# Mutating a minibinder against a bacterial Rrf2 family transcriptional regulator

Target sequence: MKLTKQTDFALRTLMYLARQSEGERVFAQEIAKAYDIPLNHLTKIVNKLSRLGYINTYRGRNGGIELGKDQTDILIRQVVVDFEPSLNPADCAHCSLREHCLLEGHLITASEAFLASLGSKSLAEIIPSN

Starting binder sequence: SDDDDDDDDDFFSADILSSAVNYIRKNDPEAVSADMTADELAALISRYFGEEYAAQFKKYVEKNPDEFRETLQEVFARSS

A model of the two together, with the target as the first chain:
């Protein structure tokens, strides 16, 4: 099973930001270059990370991107849930065949097992200390 | 109703534009200015980031000409 490119690029973005000195802001184009992320994809991912509160973006002369939460408060499991629609069973609420569909139940169980394997690991735990 | 402005073609925003201009400014400070035209910036964006990104920038500026000018003014408001 492979995570989507959007999830991968979102995690790469957060890891890059977690490695910066505290208070240092960076530009989206720097992140794309450093971690080989296609810039068009990164632009959309930055917008979503900002909406979800994982990052803050600032405009103007001293602008840039920084983490919006402490890296110890960013759970990898939650990032995966936010960027993998197939792992978020609540989005199946509009299926007209829900009462007949046993597949949804099995997919929910598999998704829960995958997410459980990620445990409570934070962004801070996957970044080298030095 | 005005709900159709959130489409797949327009991933540029004022934040992303500010980031792109600041990136170019950091690498080549004399290439950009507050009064440069959209066509001049599109050529730089194409050179730094490719033609697809430049095309998205052009679409953004067509829909948001006031935000384009404001963003450039914000990036260059104070230089020491």
């Amino acid at each position: 099973m492979k995570l989507t490119k959007q999830t991968d690029f979102a995690l790469r973005t957060l890891m890059y930001l977690a490695r910066q000195s505290e208070g240092e802001r960076v530009f989206a184009q720097e992140i794309a270059k450093a971690y080989d992320i296609p810039l068009n994809h990164l632009t959309k991912i930055v917008n979503k990370l900002s909406r979800l509160g994982y990052i803050n973006t600032y405009r103007g002369r001293n602008g840039g991107i920084e983490l919006g939460k402490d890296q110890t408060d960013i759970l990898i499991r939650q990032v995966v849930v936010d960027f993998e629609p197939s792992l978020n069973p609540a989005d199946c609420a509009h299926c007209s065949l829900r009462e007949h569909c046993l597949l949804e139940g099995h997919l929910i169980t598999a998704s829960e097992a995958f997410l459980a394997s990620l445990g409570s690991k934070s962004l801070a735990e996957i970044i080298p200390s030095n | 109703s005005d709900d159709d402005d959130d489409d797949d073609d327009d991933f540029f925003s004022a934040d992303i534009l500010s980031s792109a201009v600041n990136y170019i400014r950091k690498n080549d400070p004399e290439a950009v200015s507050a009064d440069m035209t959209a066509d001049e910036l599109a050529a730089l964006i194409s050179r730094y980031f490719g033609e697809e990104y430049a095309a998205q920038f052009k679409k953004y500026v067509e829909k948001n000409p006031d935000e384009f000018r404001e963003t450039l003014q914000e990036v260059f408001a104070r230089s020491s």

All structures and binding changes described here are computed predictions, not experimental observations.

## Trial 1: S80E

The binder's last residue, S80, has no lasting contact with the target. Carrying S80E, the binder is predicted to attach about as firmly as before. Glutamate finds no partner either, and the parent sequence is unchanged.

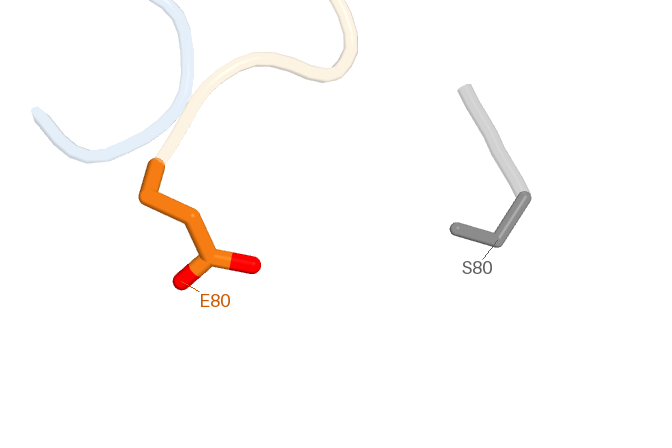
S80E, with the old binder superposed on the new pose and no target residue near enough to show; close-ups use gray for the old side chain, orange for the new and blue for target residues. Dashes in these pictures mark polar contacts in a single prediction; a bond that most other predictions lack is treated as absent in the text.

## Trial 2: F11Y

Binder loop residue F11 rests against target N40, T43 and K44, and its backbone hydrogen bonds to N47. The F11Y variant is a tighter predicted binder and becomes the parent sequence. Tyrosine keeps these contacts, while binder Y53 gains packing on target T43 and binder D15 loses its salt bridge to R59. A hydroxyl may suit this polar patch, though it forms no identified bond.

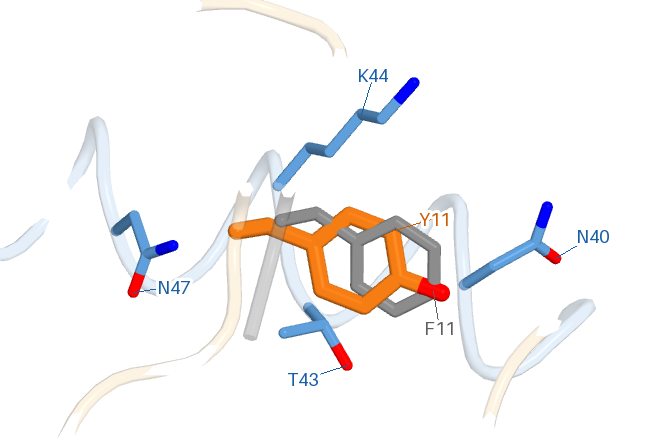
F11Y beside target N40, T43, K44 and N47.

## Trial 3: S19R

In the binder's first helix, S19 hydrogen bonds to target Q29 and the backbone of A28. If S19R is made, the binder is expected to bind much worse. No reliable pose emerges, probably because arginine is too long for serine's niche. The mutation is dropped.

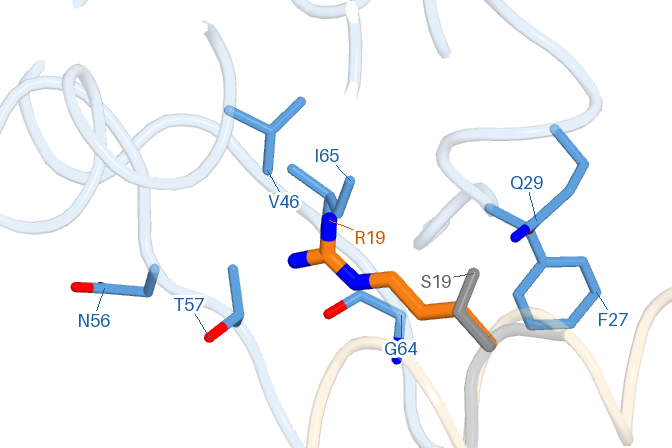
S19R superposed on the earlier design's pose, among target residues including F27, Q29 and V46.

## Trial 4: Y53L

Y53, in the binder's third helix, hydrogen bonds to target Q29 and T43 and lies against L39, N40 and T43. With Y53L, the modelled binder engages the target far less readily. Leucine retains only the L39 contact, and the binder shifts position. The tyrosine's reach and hydroxyl appear to fix the orientation, so it stays.

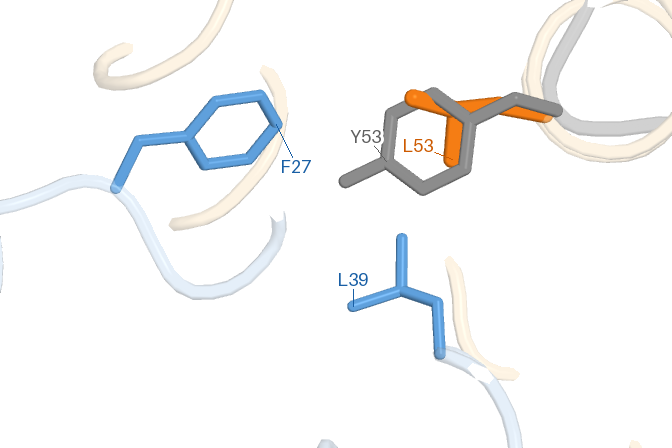
Y53L near target F27 and L39, with the old binder superposed on the new pose.

## Trial 5: Y11Q

Binder Y11 covers target N40, T43 and K44. If Y11Q were made, predicted binding would be compromised. Glutamine keeps the K44 contact and the backbone bond to N47, but both it and binder Y53 lose their packing on N40 and T43. New hydrogen bonds elsewhere do not compensate, suggesting that a broad ring matters more than polarity alone. Y11 is retained.

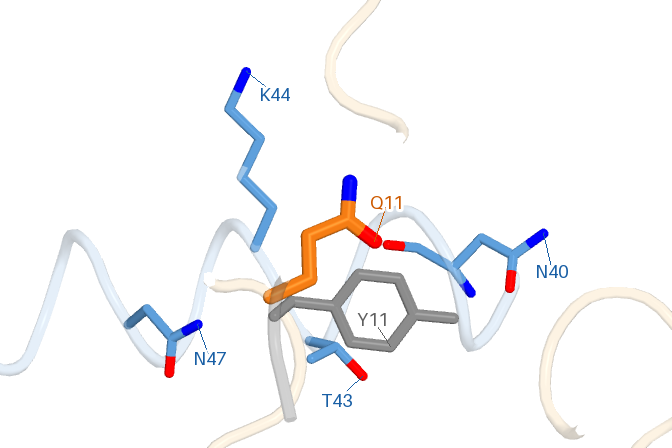
Y11Q beside target N40, T43, K44 and N47.

## Trial 6: E74F

E74, in the binder's fourth helix, forms a salt bridge with target R59 and a backbone-to-backbone hydrogen bond with R61. The E74F variant's computed affinity falls sharply. Phenylalanine keeps the backbone bond and leans on R59, but the charge pair is gone, and binder Y23, E52 and Y53 each lose some packing. These losses may contribute together. The mutation is discarded.

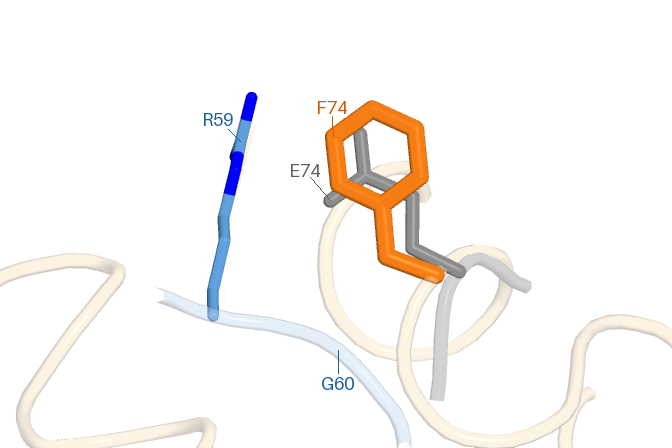
E74F with target R59 and G60.

## Trial 7: A20P

A20, in the binder's first helix, only grazes target Q29. Carrying A20P, the binder is predicted to attach far less firmly, and no dependable pose is found. Proline lacks a backbone NH and probably distorts this central helix. Alanine stays.

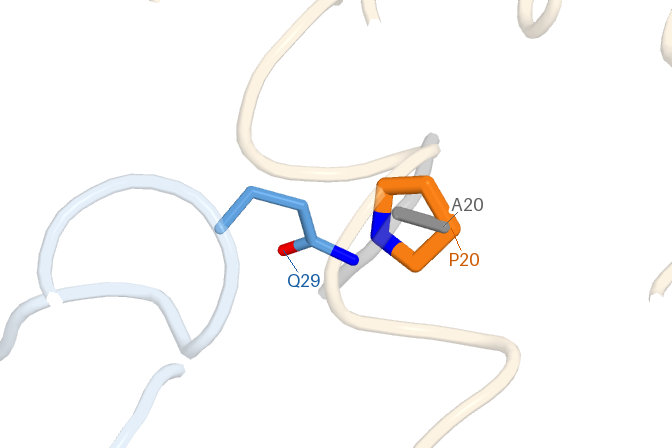
A20P near target Q29.

## Trial 8: S19T

This mutation adds a methyl group to binder S19, the partner of target A28 and Q29. The resulting binder is predicted to be much looser than the parent sequence and is set aside. Its placement is uncertain even though the hydroxyl remains. Branching next to the backbone may crowd the site or strain the helix.

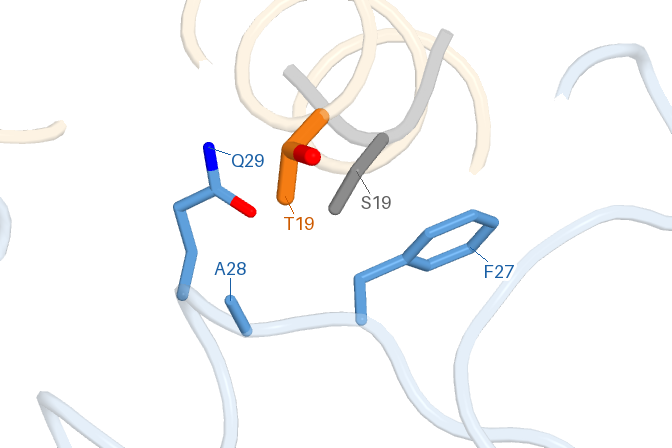
S19T with target F27, A28 and Q29.

## Trial 9: S19D

Binder S19 still bonds to target Q29 and the A28 backbone. If S19D is made, the binder is expected to bind better, and this variant becomes the parent sequence. Aspartate keeps the A28 bond and nestles against F27 and A28. Positions 19 and 53 lose their bonds to Q29, while binder Y23 gains one to target K33 and binder R25 one to the R61 backbone. The site seems to accept a short hydrogen-bond acceptor without threonine's early branch.

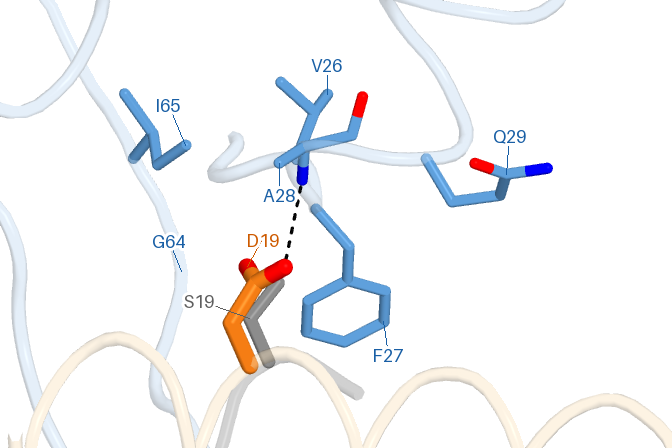
S19D among target residues including F27, A28 and Q29.

## Trial 10: D15N

D15, in the binder's first helix, hydrogen bonds to target T57 and sits against R59, with which it forms an intermittent salt bridge. With D15N, the modelled binder engages the target more readily, and the mutation joins the parent sequence.

Asparagine preserves the T57 bond and R59 packing without a charge. Binder Y11 gives up its packing on target T43 and K44 and moves its backbone bond from N47 to T43. Binder I16 gains contact with target V46 and a backbone bond to Q29. This reseating may explain the gain.

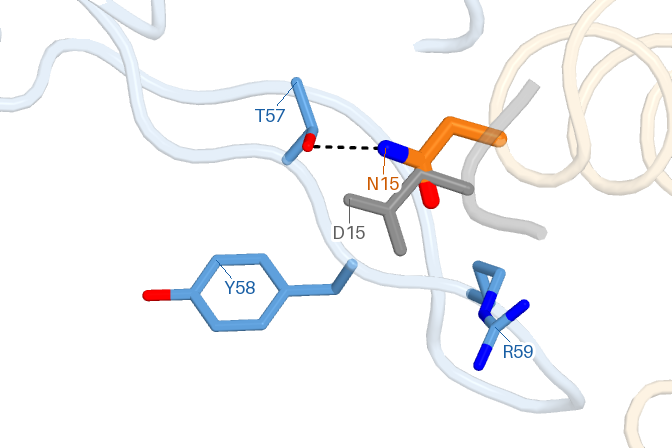
D15N with target T57, Y58 and R59.

## Trial 11: E74Y

Binder E74 still pairs with target R59 and the R61 backbone. If E74Y were made, predicted binding would be essentially untouched, so glutamate stays. Tyrosine keeps the backbone bond and lies on R59, which binder N15 no longer touches. The salt bridge thus seems dispensable here. The contacts do not explain why phenylalanine fares so differently, and the two trials have different parent sequences.

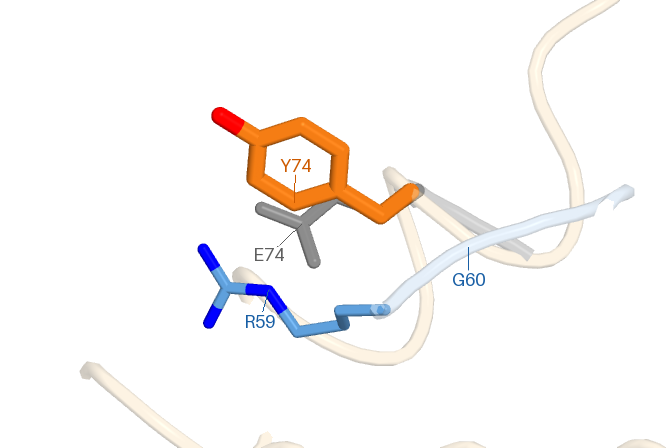
E74Y with target R59 and G60.

## Trial 12: K26N

K26, in the binder's first helix, touches target F27 and forms a salt bridge with E30. The K26N variant's computed affinity is roughly maintained. Asparagine loses the bridge and only brushes F27, suggesting that these contacts add little. The parent sequence keeps lysine.

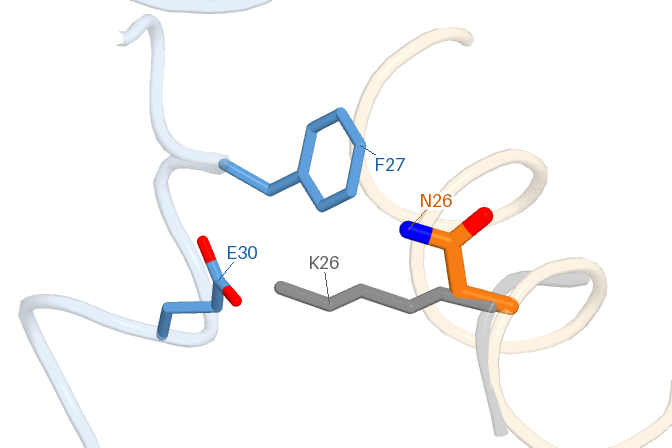
K26N with target F27 and E30.

## Trial 13: A14W

A14, early in the binder's first helix, sits against target R59. Carrying A14W, the binder is predicted to attach far less firmly. Tryptophan reaches target Y58 as well as R59, but binder N15 loses its T57 bond and R59 packing. The bulky ring probably displaces its neighbor, and alanine is kept.

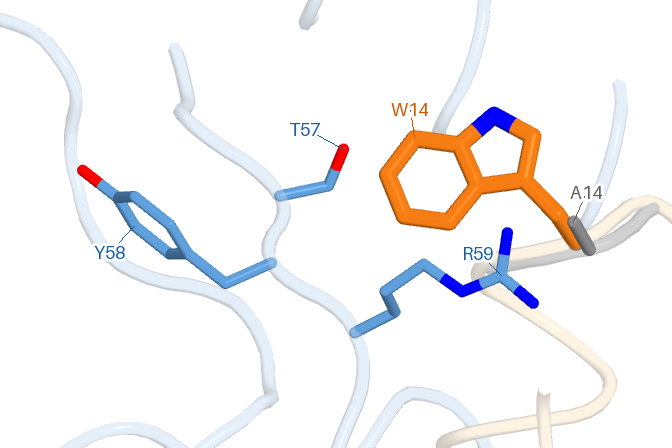
A14W with target T57, Y58 and R59.

## Trial 14: N22R

N22, in the binder's first helix, rests on target F27 and hydrogen bonds to the G60 backbone. The N22R variant is a much looser predicted binder and is not kept. Arginine adds bonds to the target backbone at R61 and G63, yet binder Y11 reverts to its earlier contacts and I16 loses Q29 and V46. The longer side chain may undo the seating gained with D15N.

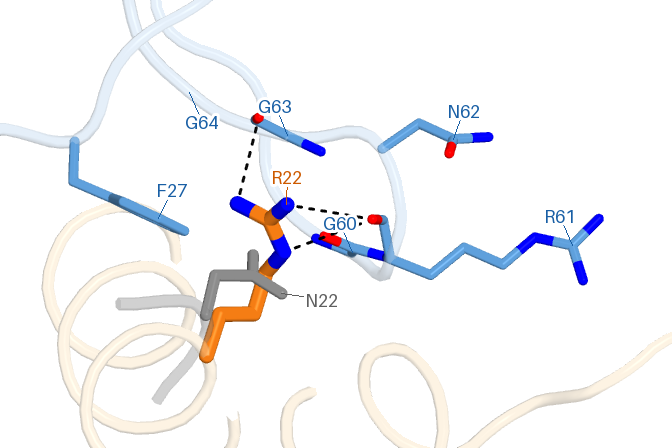
N22R among target residues including F27, G60, R61 and G63.

## Trial 15: N22E

Here glutamate replaces binder N22, which spans target F27 and G60. If N22E is made, the binder is expected to bind much worse, so asparagine stays. Glutamate touches F27 and R61 but loses the G60 bond, and binder Y11 and I16 change as they do with arginine. Since opposite charges fare alike, length may be the shared problem.

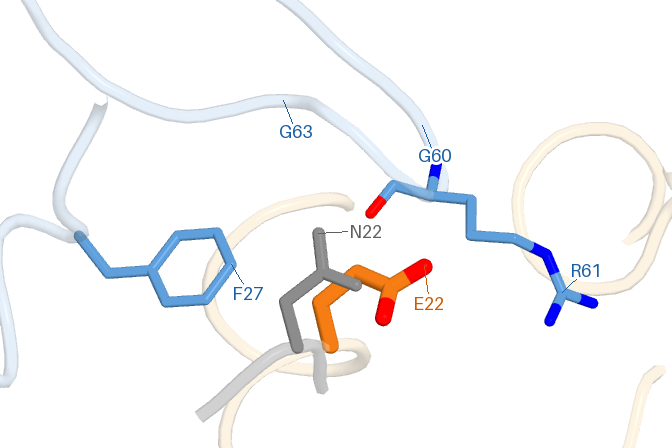
N22E with target F27, G60, R61 and G63.

## Trial 16: A77V

A77, in the binder's terminal loop, scarcely reaches target R61. With A77V, the modelled binder engages the target about as before. Valine remains just as peripheral, and the parent sequence is unchanged.

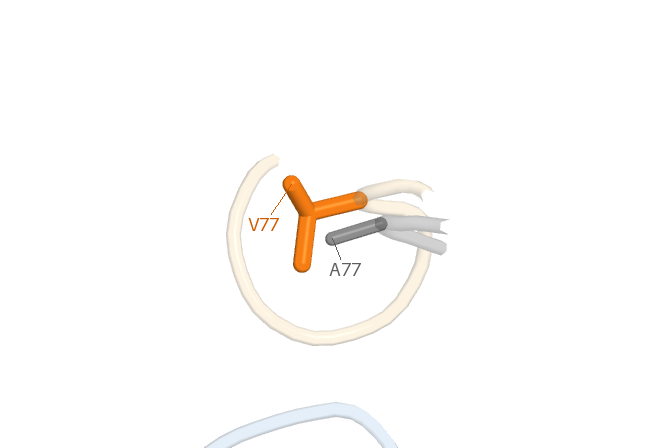
A77V, with no target residue near enough to show.

## What the predictions favor

The best design carries F11Y + D15N + S19D. It has a confidently modelled interface and is predicted to bind far better than the starting binder.

Final binder sequence: SDDDDDDDDDYFSANILSDAVNYIRKNDPEAVSADMTADELAALISRYFGEEYAAQFKKYVEKNPDEFRETLQEVFARSS

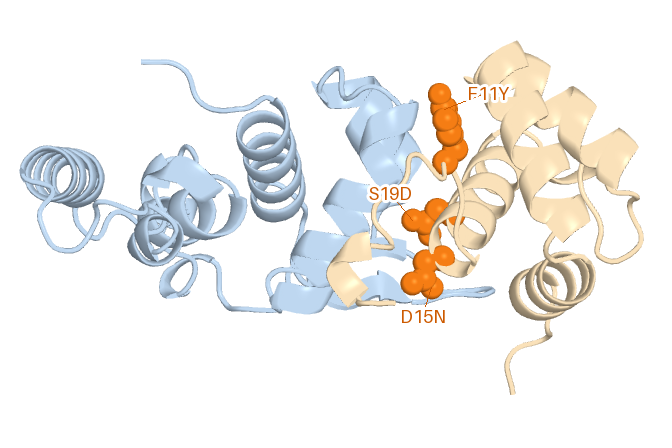
The final complex, with the target pale blue, the binder pale orange and the side chains changed from the start as orange spheres.

The binder's first helix carries most of the interface, and the predictions favor compact polar side chains there: N15 at target T57, D19 at the A28 backbone and N22 at the G60 backbone. Alanine suits positions 14 and 20. Tyrosine is preferred at binder positions 11 and 53, around target L39 and N40, with Y53 also bonding to Q29.

The salt bridges from binder positions 15, 26 and 74 each appear dispensable, and the mutations at 77 and 80 change little. The predictions disfavor bulk at 14, arginine or threonine at 19, proline at 20, long charged side chains at 22, loss of either tyrosine ring and, in the one background tested, phenylalanine at 74. Extra contacts appear to help only when the rest of the helix stays seated.